# Designing an antibody Fv against an excisionase family DNA-binding protein from Desulfobulbus

Target (residues written without a prefix): MSILNQKYITYAEAQELYSVGRSRLQRLVVNGVIEAYRPGKETLLDSASLHIWFQSTKIKPVARRGRPRRNAPRK

Starting Fv (heavy chain H: and light chain L:, each numbered sequentially): VH: EVQLQQSGVELVRAGSSVKMSCKASGYTFTNHPMNWVKQRPGQGLEWIGYNKIDADSTTYNEKFKGKTTLTVDKSSNTAYMQLRSLTSEDSAVYFCARRMSFAHGDNREYWGQGTTLTVSS VL: DIQMTQIPSSLSASLGDRVSISCRASQDIDNVLNWYQQKPDGTIKLLIYFANNLQSGVPSRFSGSGSGTDYSLTISNLEQEDIATYFCQQWLTKPSTFGGGTKLEIK

Every structure and every statement about binding here comes from computation, not measurement.

## Step 1

Q: What does proline in place of H:Ser101, in CDR-H3, do?

A: Predicted affinity falls sharply, so the starting design remains the current lead. Serine hydrogen-bonds to the target's Glu35, which proline only grazes. The backbone bonds from H:Phe102 and H:Ala103 to Glu35 also go, as does the bond from H:Arg99 to the Asn31 backbone. Proline has no hydroxyl and restricts the backbone, which probably distorts the loop.

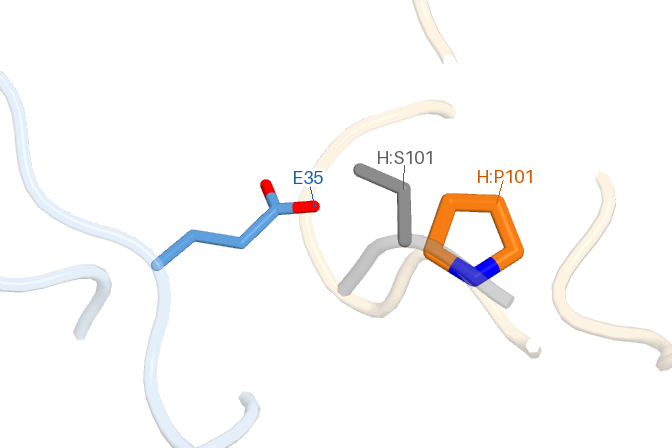
Proline in place of H:Ser101 near Glu35, with the old side chain gray, the new one orange and target residues blue. Here and below, any dashes link polar atoms that lie close in one sampled model; the text counts only contacts that most of the models share.

## Step 2

Q: How does the design fare with arginine in place of H:Ala103 (CDR-H3) and serine in place of L:Thr93 (CDR-L3)?

A: The pair is expected to reduce affinity and is dropped. Arginine keeps alanine's contacts with Glu35 but loses the backbone bond to Lys7 and the packing on Asp46. H:Phe102 also loses its bond to Glu35. Serine, like threonine, stays at the fringe. The bulky arginine may unsettle CDR-H3, though neither change is tested alone.

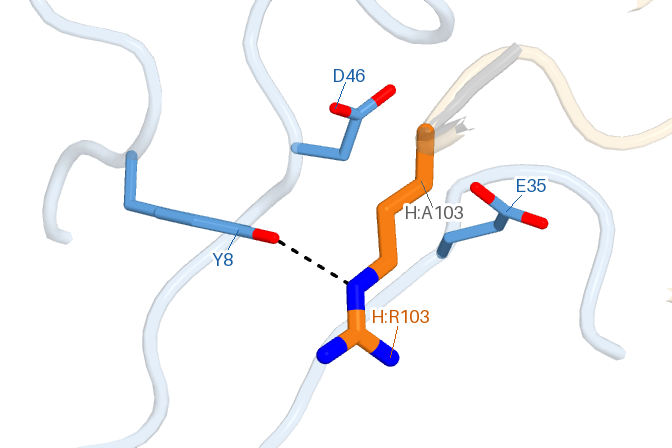
Arginine in place of H:Ala103, with Tyr8, Glu35 and Asp46.

## Step 3

Q: What follows from glutamate in place of L:Asp30, in CDR-L1?

A: Predicted affinity falls, and the current lead stands. Glutamate keeps the salt bridge to Arg24 and the backbone bond to Trp53, and adds a salt bridge to Arg27. However, it no longer packs on Trp53, and L:Leu92 loses its packing on Arg27. The shorter acid seems to fit better between these helical residues.

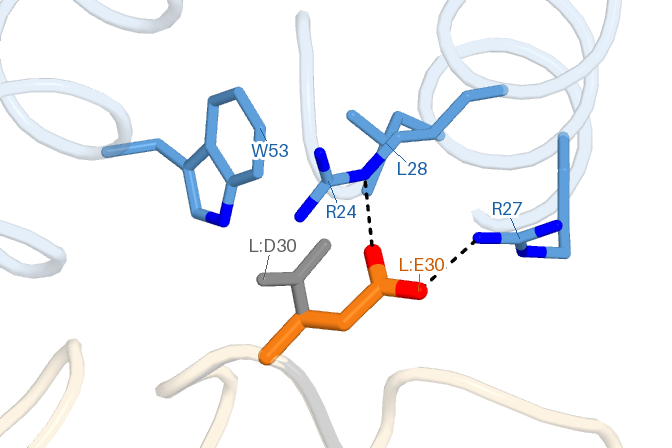
Glutamate in place of L:Asp30, with Arg24, Arg27, Leu28 and Trp53.

## Step 4

Q: What is the effect of threonine in place of L:Asn53, in CDR-L2?

A: It is expected to reduce affinity greatly and is not kept. Asparagine only brushes Ile52 and Ser56, and threonine makes no lasting contact. Elsewhere, H:Arg99 shifts its bond from the backbone of Asn31 to that of Gly32, H:Phe102 leaves Ala48, and L:Asn31 leaves Thr57. The local contacts do not explain so large a loss, but the binder may have shifted as a whole.

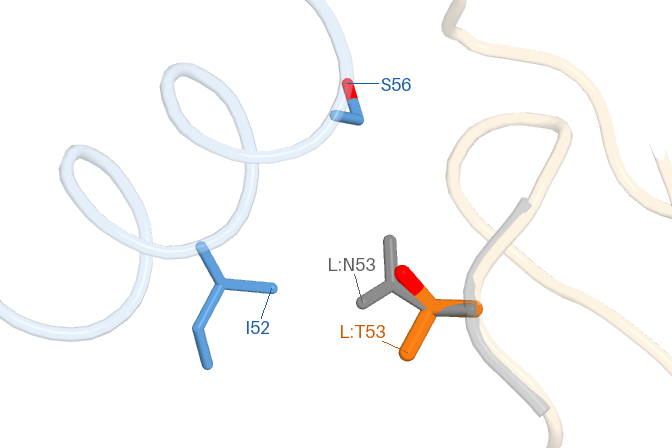
Threonine in place of L:Asn53, with Ile52 and Ser56.

## Step 5

Q: What happens with leucine in place of H:Arg99 (CDR-H3) and arginine in place of L:Asn53 (CDR-L2)?

A: Predicted affinity falls steeply, and both changes are discarded. The complex cannot be modelled reliably, so the new contacts are unknown. Leucine's side chain cannot supply arginine's hydrogen bond to the Asn31 backbone, while L:Arg53 brings length and charge beside Ile52 and Ser56. Either could be responsible.

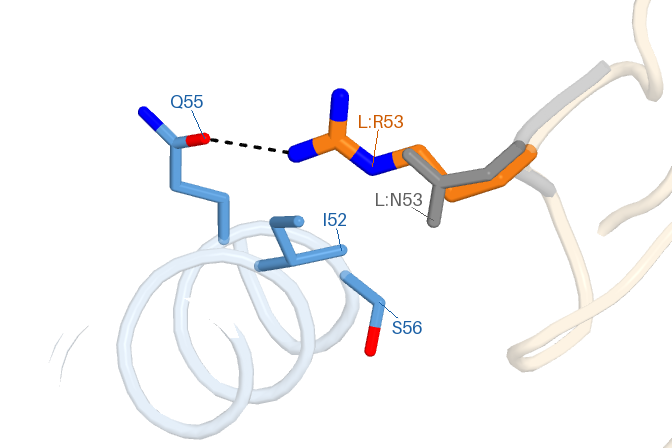
Arginine in place of L:Asn53, with Ile52, Gln55 and Ser56.

## Step 6

Q: What does isoleucine in place of L:Asn31, in CDR-L1, do?

A: Predicted affinity rises, and this design becomes the current lead. Asparagine bonds to the Ser56 backbone and rests on Thr57. Isoleucine gives up that bond and packs against Trp53, Ser56 and Thr57. Around Ser56, L:Phe50 gains packing and L:Asn53 a hydrogen bond, while L:Asn52 loses its packing. Covering this helix face with a nonpolar side chain appears to be worth more than the original bond.

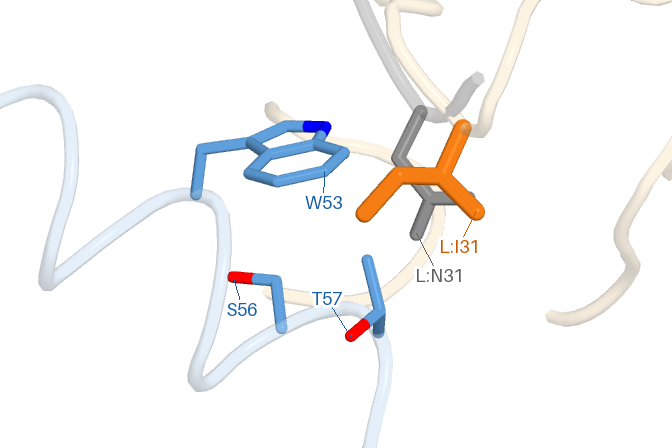
Isoleucine in place of L:Asn31, with Trp53, Ser56 and Thr57.

## Step 7

Q: How does valine in place of L:Asp30, in CDR-L1, compare?

A: It is expected to reduce affinity sharply, so aspartate stays. Valine packs on Arg24 and Trp53 and keeps the backbone bond to Trp53, but it cannot form a salt bridge. L:Asp28 pairs with Arg24 instead, apparently without making up the loss. Together with step 3, this suggests that both charge and length matter here.

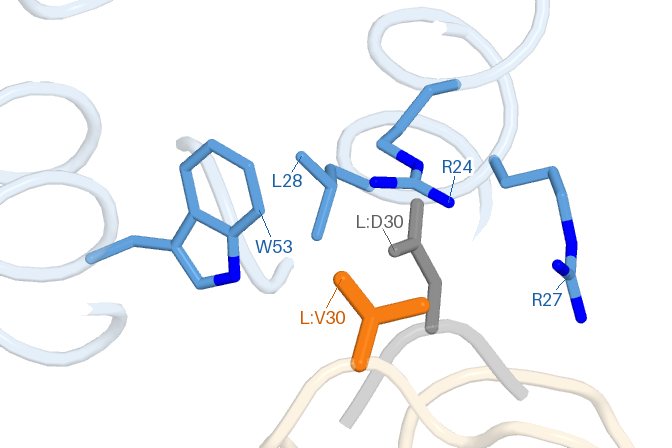
Valine in place of L:Asp30, with Arg24, Arg27, Leu28 and Trp53.

## Step 8

Q: What comes of asparagine in place of H:Ser101 and arginine in place of H:Ala103, both in CDR-H3?

A: Predicted affinity is about level, and the current lead is retained. The bonds to Glu35 from H:101, H:102 and H:103 disappear, along with the bond to Lys7. In exchange, arginine bonds to Tyr8 and packs on Tyr8 and Asp46, while H:Lys52 forms a salt bridge with Glu35. These new contacts may offset the losses, so the serine's bond seems replaceable.

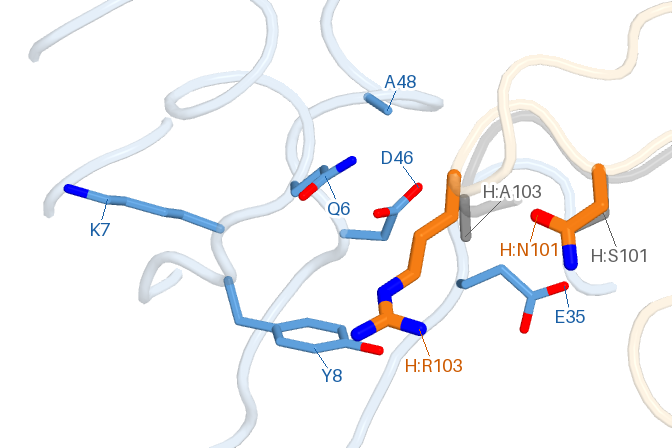
Asparagine in place of H:Ser101 and arginine in place of H:Ala103, with Lys7, Tyr8, Glu35 and Asp46.

## Step 9

Q: What about leucine in place of H:Tyr50 (CDR-H2) and valine in place of L:Phe50 (CDR-L2)?

A: A large fall in affinity is predicted, and neither change is kept. No dependable pose emerges. In the current lead, the tyrosine only skims Asn31, whereas the phenylalanine covers Val33, Ile52, Trp53 and Ser56. Valine may be too short for that largely nonpolar patch, but losing the tyrosine could also matter.

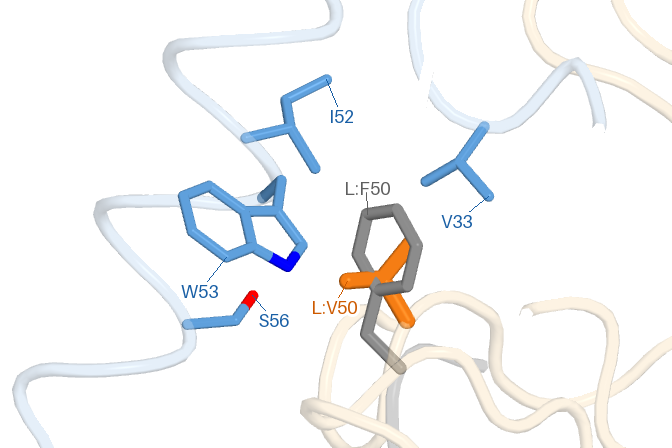
Valine in place of L:Phe50, with Val33, Ile52, Trp53 and Ser56.

## Step 10

Q: What results from glutamate in place of L:Asp28 (CDR-L1) and leucine in place of L:Trp91 (CDR-L3)?

A: Predicted affinity falls a long way, leaving the current lead in place. The variant's pose is too uncertain to read. In the current lead, L:Asp28 makes a backbone bond to Arg27, and L:Trp91 makes one to Asn31 while packing on Val33. Losing the broad indole ring is a plausible cause, though the two changes cannot be separated.

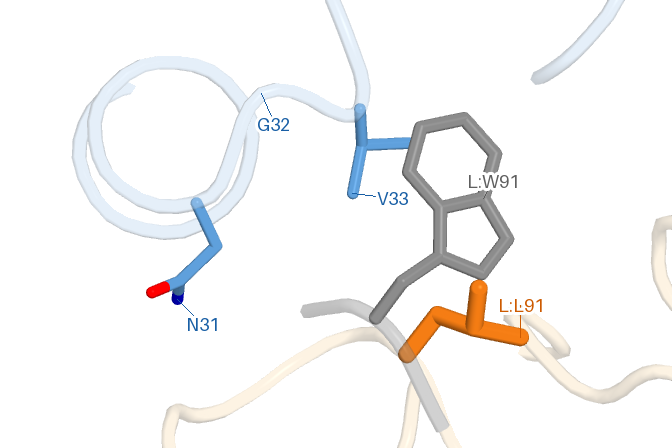
Leucine in place of L:Trp91, with Asn31, Gly32 and Val33.

## Step 11

Q: How does the design respond to threonine in place of H:Ser101 (CDR-H3) and serine in place of L:Leu92 (CDR-L3)?

A: Together they are expected to reduce affinity greatly and are set aside. The model settles on no trustworthy arrangement. Threonine retains a hydroxyl that might reach Glu35 but adds a branch. The small, polar serine is unlikely to match leucine's packing on Arg27 and Leu28. Each change's share is unknown.

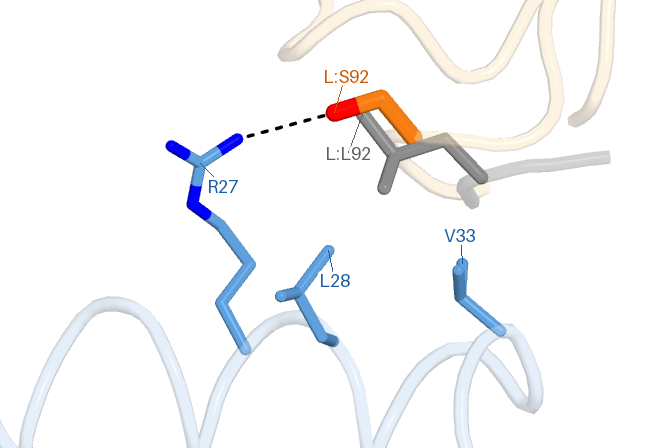
Serine in place of L:Leu92, with Arg27, Leu28 and Val33.

## Step 12

Q: What happens with leucine in place of L:Phe50 (CDR-L2) and isoleucine in place of L:Lys94 (CDR-L3)?

A: The pair is expected to enhance affinity, and both changes enter the current lead. Leucine makes only light contact with the patch that phenylalanine covers. Isoleucine keeps lysine's packing on Val30 and extends it to Asn31. H:Arg99 gains a further hydrogen bond to Asn31, while L:Leu92 stops packing on Arg27. A closer fit around Val30 and Asn31 may explain the gain, but neither change can take the credit alone.

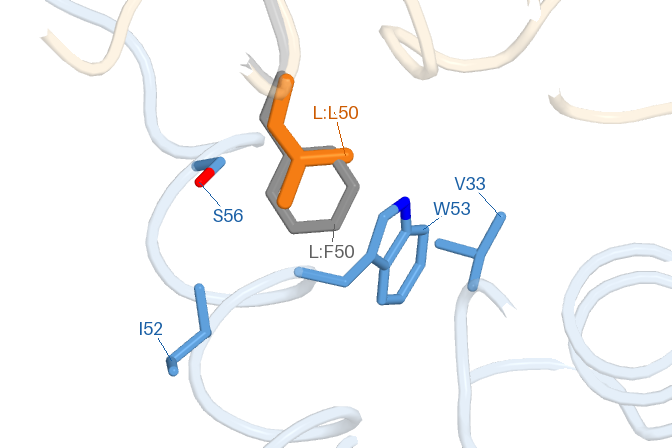
Leucine in place of L:Phe50, with Val33, Ile52, Trp53 and Ser56.

## Step 13

Q: What does histidine in place of H:Tyr50, in CDR-H2, do?

A: Predicted affinity holds roughly steady, and tyrosine is retained. Either ring only grazes Asn31, which may be why the exchange matters little. H:Arg99 loses its newly gained bond to Asn31, suggesting that this bond is not essential.

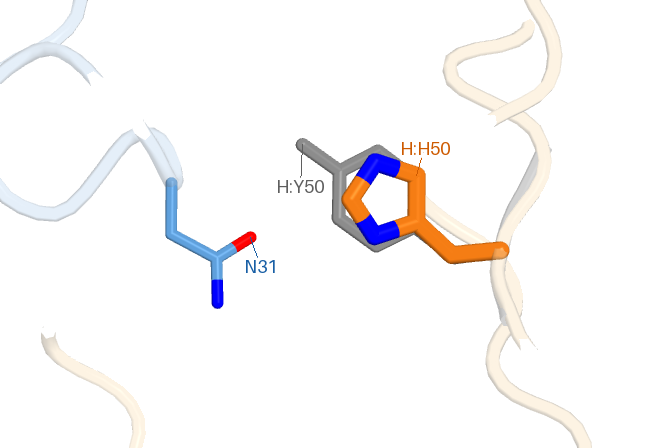
Histidine in place of H:Tyr50, beside Asn31.

## Step 14

Q: What follows from isoleucine in place of H:Arg99 (CDR-H3) and serine in place of L:Val32 (CDR-L1)?

A: Predicted affinity falls heavily, so both changes are dropped. The binder cannot be placed with confidence. Isoleucine cannot reproduce arginine's hydrogen bonds to Asn31, and serine offers less nonpolar surface to Val33 than valine does. As in step 5, a second change obscures the cost of losing the arginine.

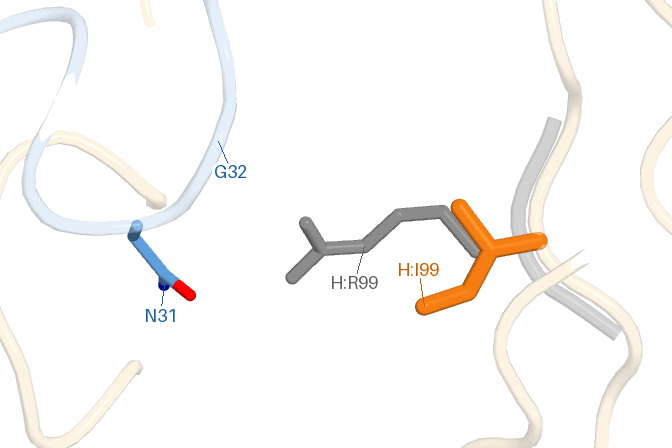
Isoleucine in place of H:Arg99, with Asn31 and Gly32.

## Step 15

Q: How does tryptophan in place of H:Ala103, in CDR-H3, fare?

A: It is expected to reduce affinity, and alanine stays. Tryptophan packs on Lys7 and Ala48 but loses alanine's backbone bonds to Lys7 and Glu35 and its packing on Glu35 and Asp46. H:Ser101 and H:Phe102 also release Glu35, and H:Arg99 loses a bond to Asn31. The large ring probably displaces the loop, without the compensating polar contacts seen in step 8.

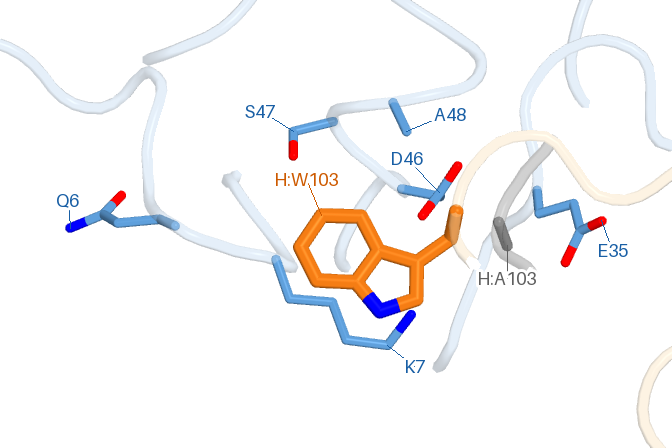
Tryptophan in place of H:Ala103, with Lys7, Glu35, Asp46 and Ala48.

## Step 16

Q: What is the effect of glycine in place of L:Leu92 and tyrosine in place of L:Thr93, both in CDR-L3?

A: Predicted affinity falls sharply, and the current lead is unchanged. Glycine makes backbone bonds to Arg27 and Asn31 but loses leucine's packing on Leu28. Tyrosine bonds to and packs on Arg27, giving up threonine's backbone bond to Asn31. Elsewhere, H:Tyr50 gains a bond to the Val30 backbone, while H:Arg99 loses a bond to Asn31 and L:Asp30 stops packing on Trp53. The added polar contacts apparently fail to offset these losses, though neither change is isolated.

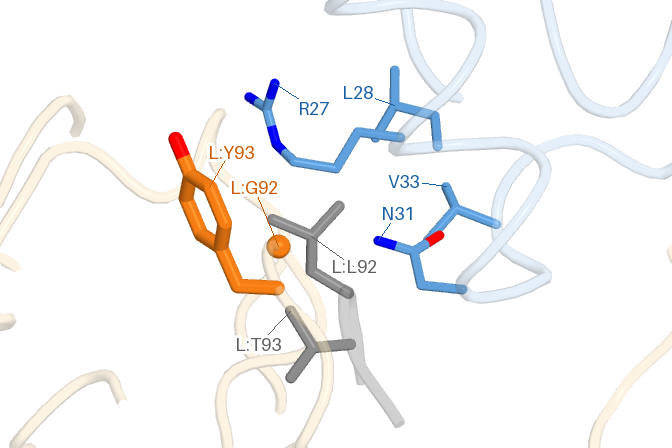
Glycine in place of L:Leu92 and tyrosine in place of L:Thr93, with Arg27, Leu28, Asn31 and Val33.

## The final design

The best design is that of step 12, carrying L:Ile31, L:Leu50 and L:Ile94. Its predicted affinity is far above that of the start, and its interface is modelled with confidence.

Final sequence: VH: EVQLQQSGVELVRAGSSVKMSCKASGYTFTNHPMNWVKQRPGQGLEWIGYNKIDADSTTYNEKFKGKTTLTVDKSSNTAYMQLRSLTSEDSAVYFCARRMSFAHGDNREYWGQGTTLTVSS VL: DIQMTQIPSSLSASLGDRVSISCRASQDIDIVLNWYQQKPDGTIKLLIYLANNLQSGVPSRFSGSGSGTDYSLTISNLEQEDIATYFCQQWLTIPSTFGGGTKLEIK

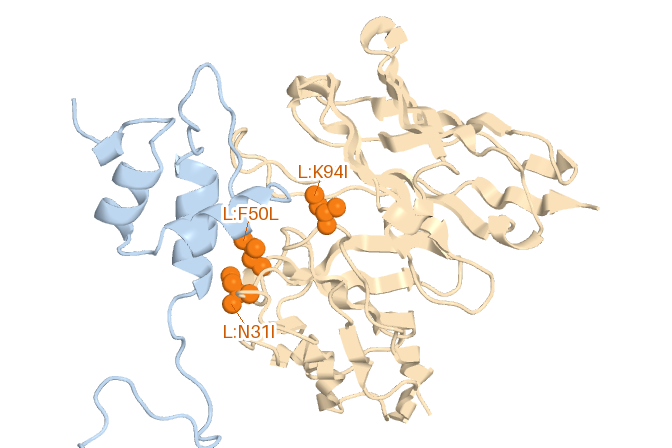
The whole final complex, with the target pale blue, the binder pale orange and the side chains that differ from the start as orange spheres.

## What this target wants

On the target's helices, the predictions favor a short acid at L:30 to pair with Arg24, and a nonpolar side chain at L:31 against Trp53, Ser56 and Thr57. The latter is the only gain traced to a single change. Asparagines at L:52 and L:53 bond to Ser56, and H:Phe102 packs on Ser49 and Ile52.

From Leu28 to Val33, the favored design offers nonpolar side chains at L:32, L:91, L:92 and L:94, with H:Arg99 bonding to Asn31. Evidence for these positions, and for leucine at L:50, comes from paired changes and is less certain. Near Glu35, small residues at H:101 and H:103 support a network of hydrogen bonds, although asparagine with arginine does about as well in the predictions.

The predictions argue against proline at H:101, tryptophan at H:103, a longer or uncharged residue at L:30, and threonine at L:53. They also caution against replacing H:Arg99 with an aliphatic residue or shrinking L:Trp91 or L:Leu92. An extra salt bridge or hydrogen bond is no guarantee of higher predicted affinity when nearby packing is lost.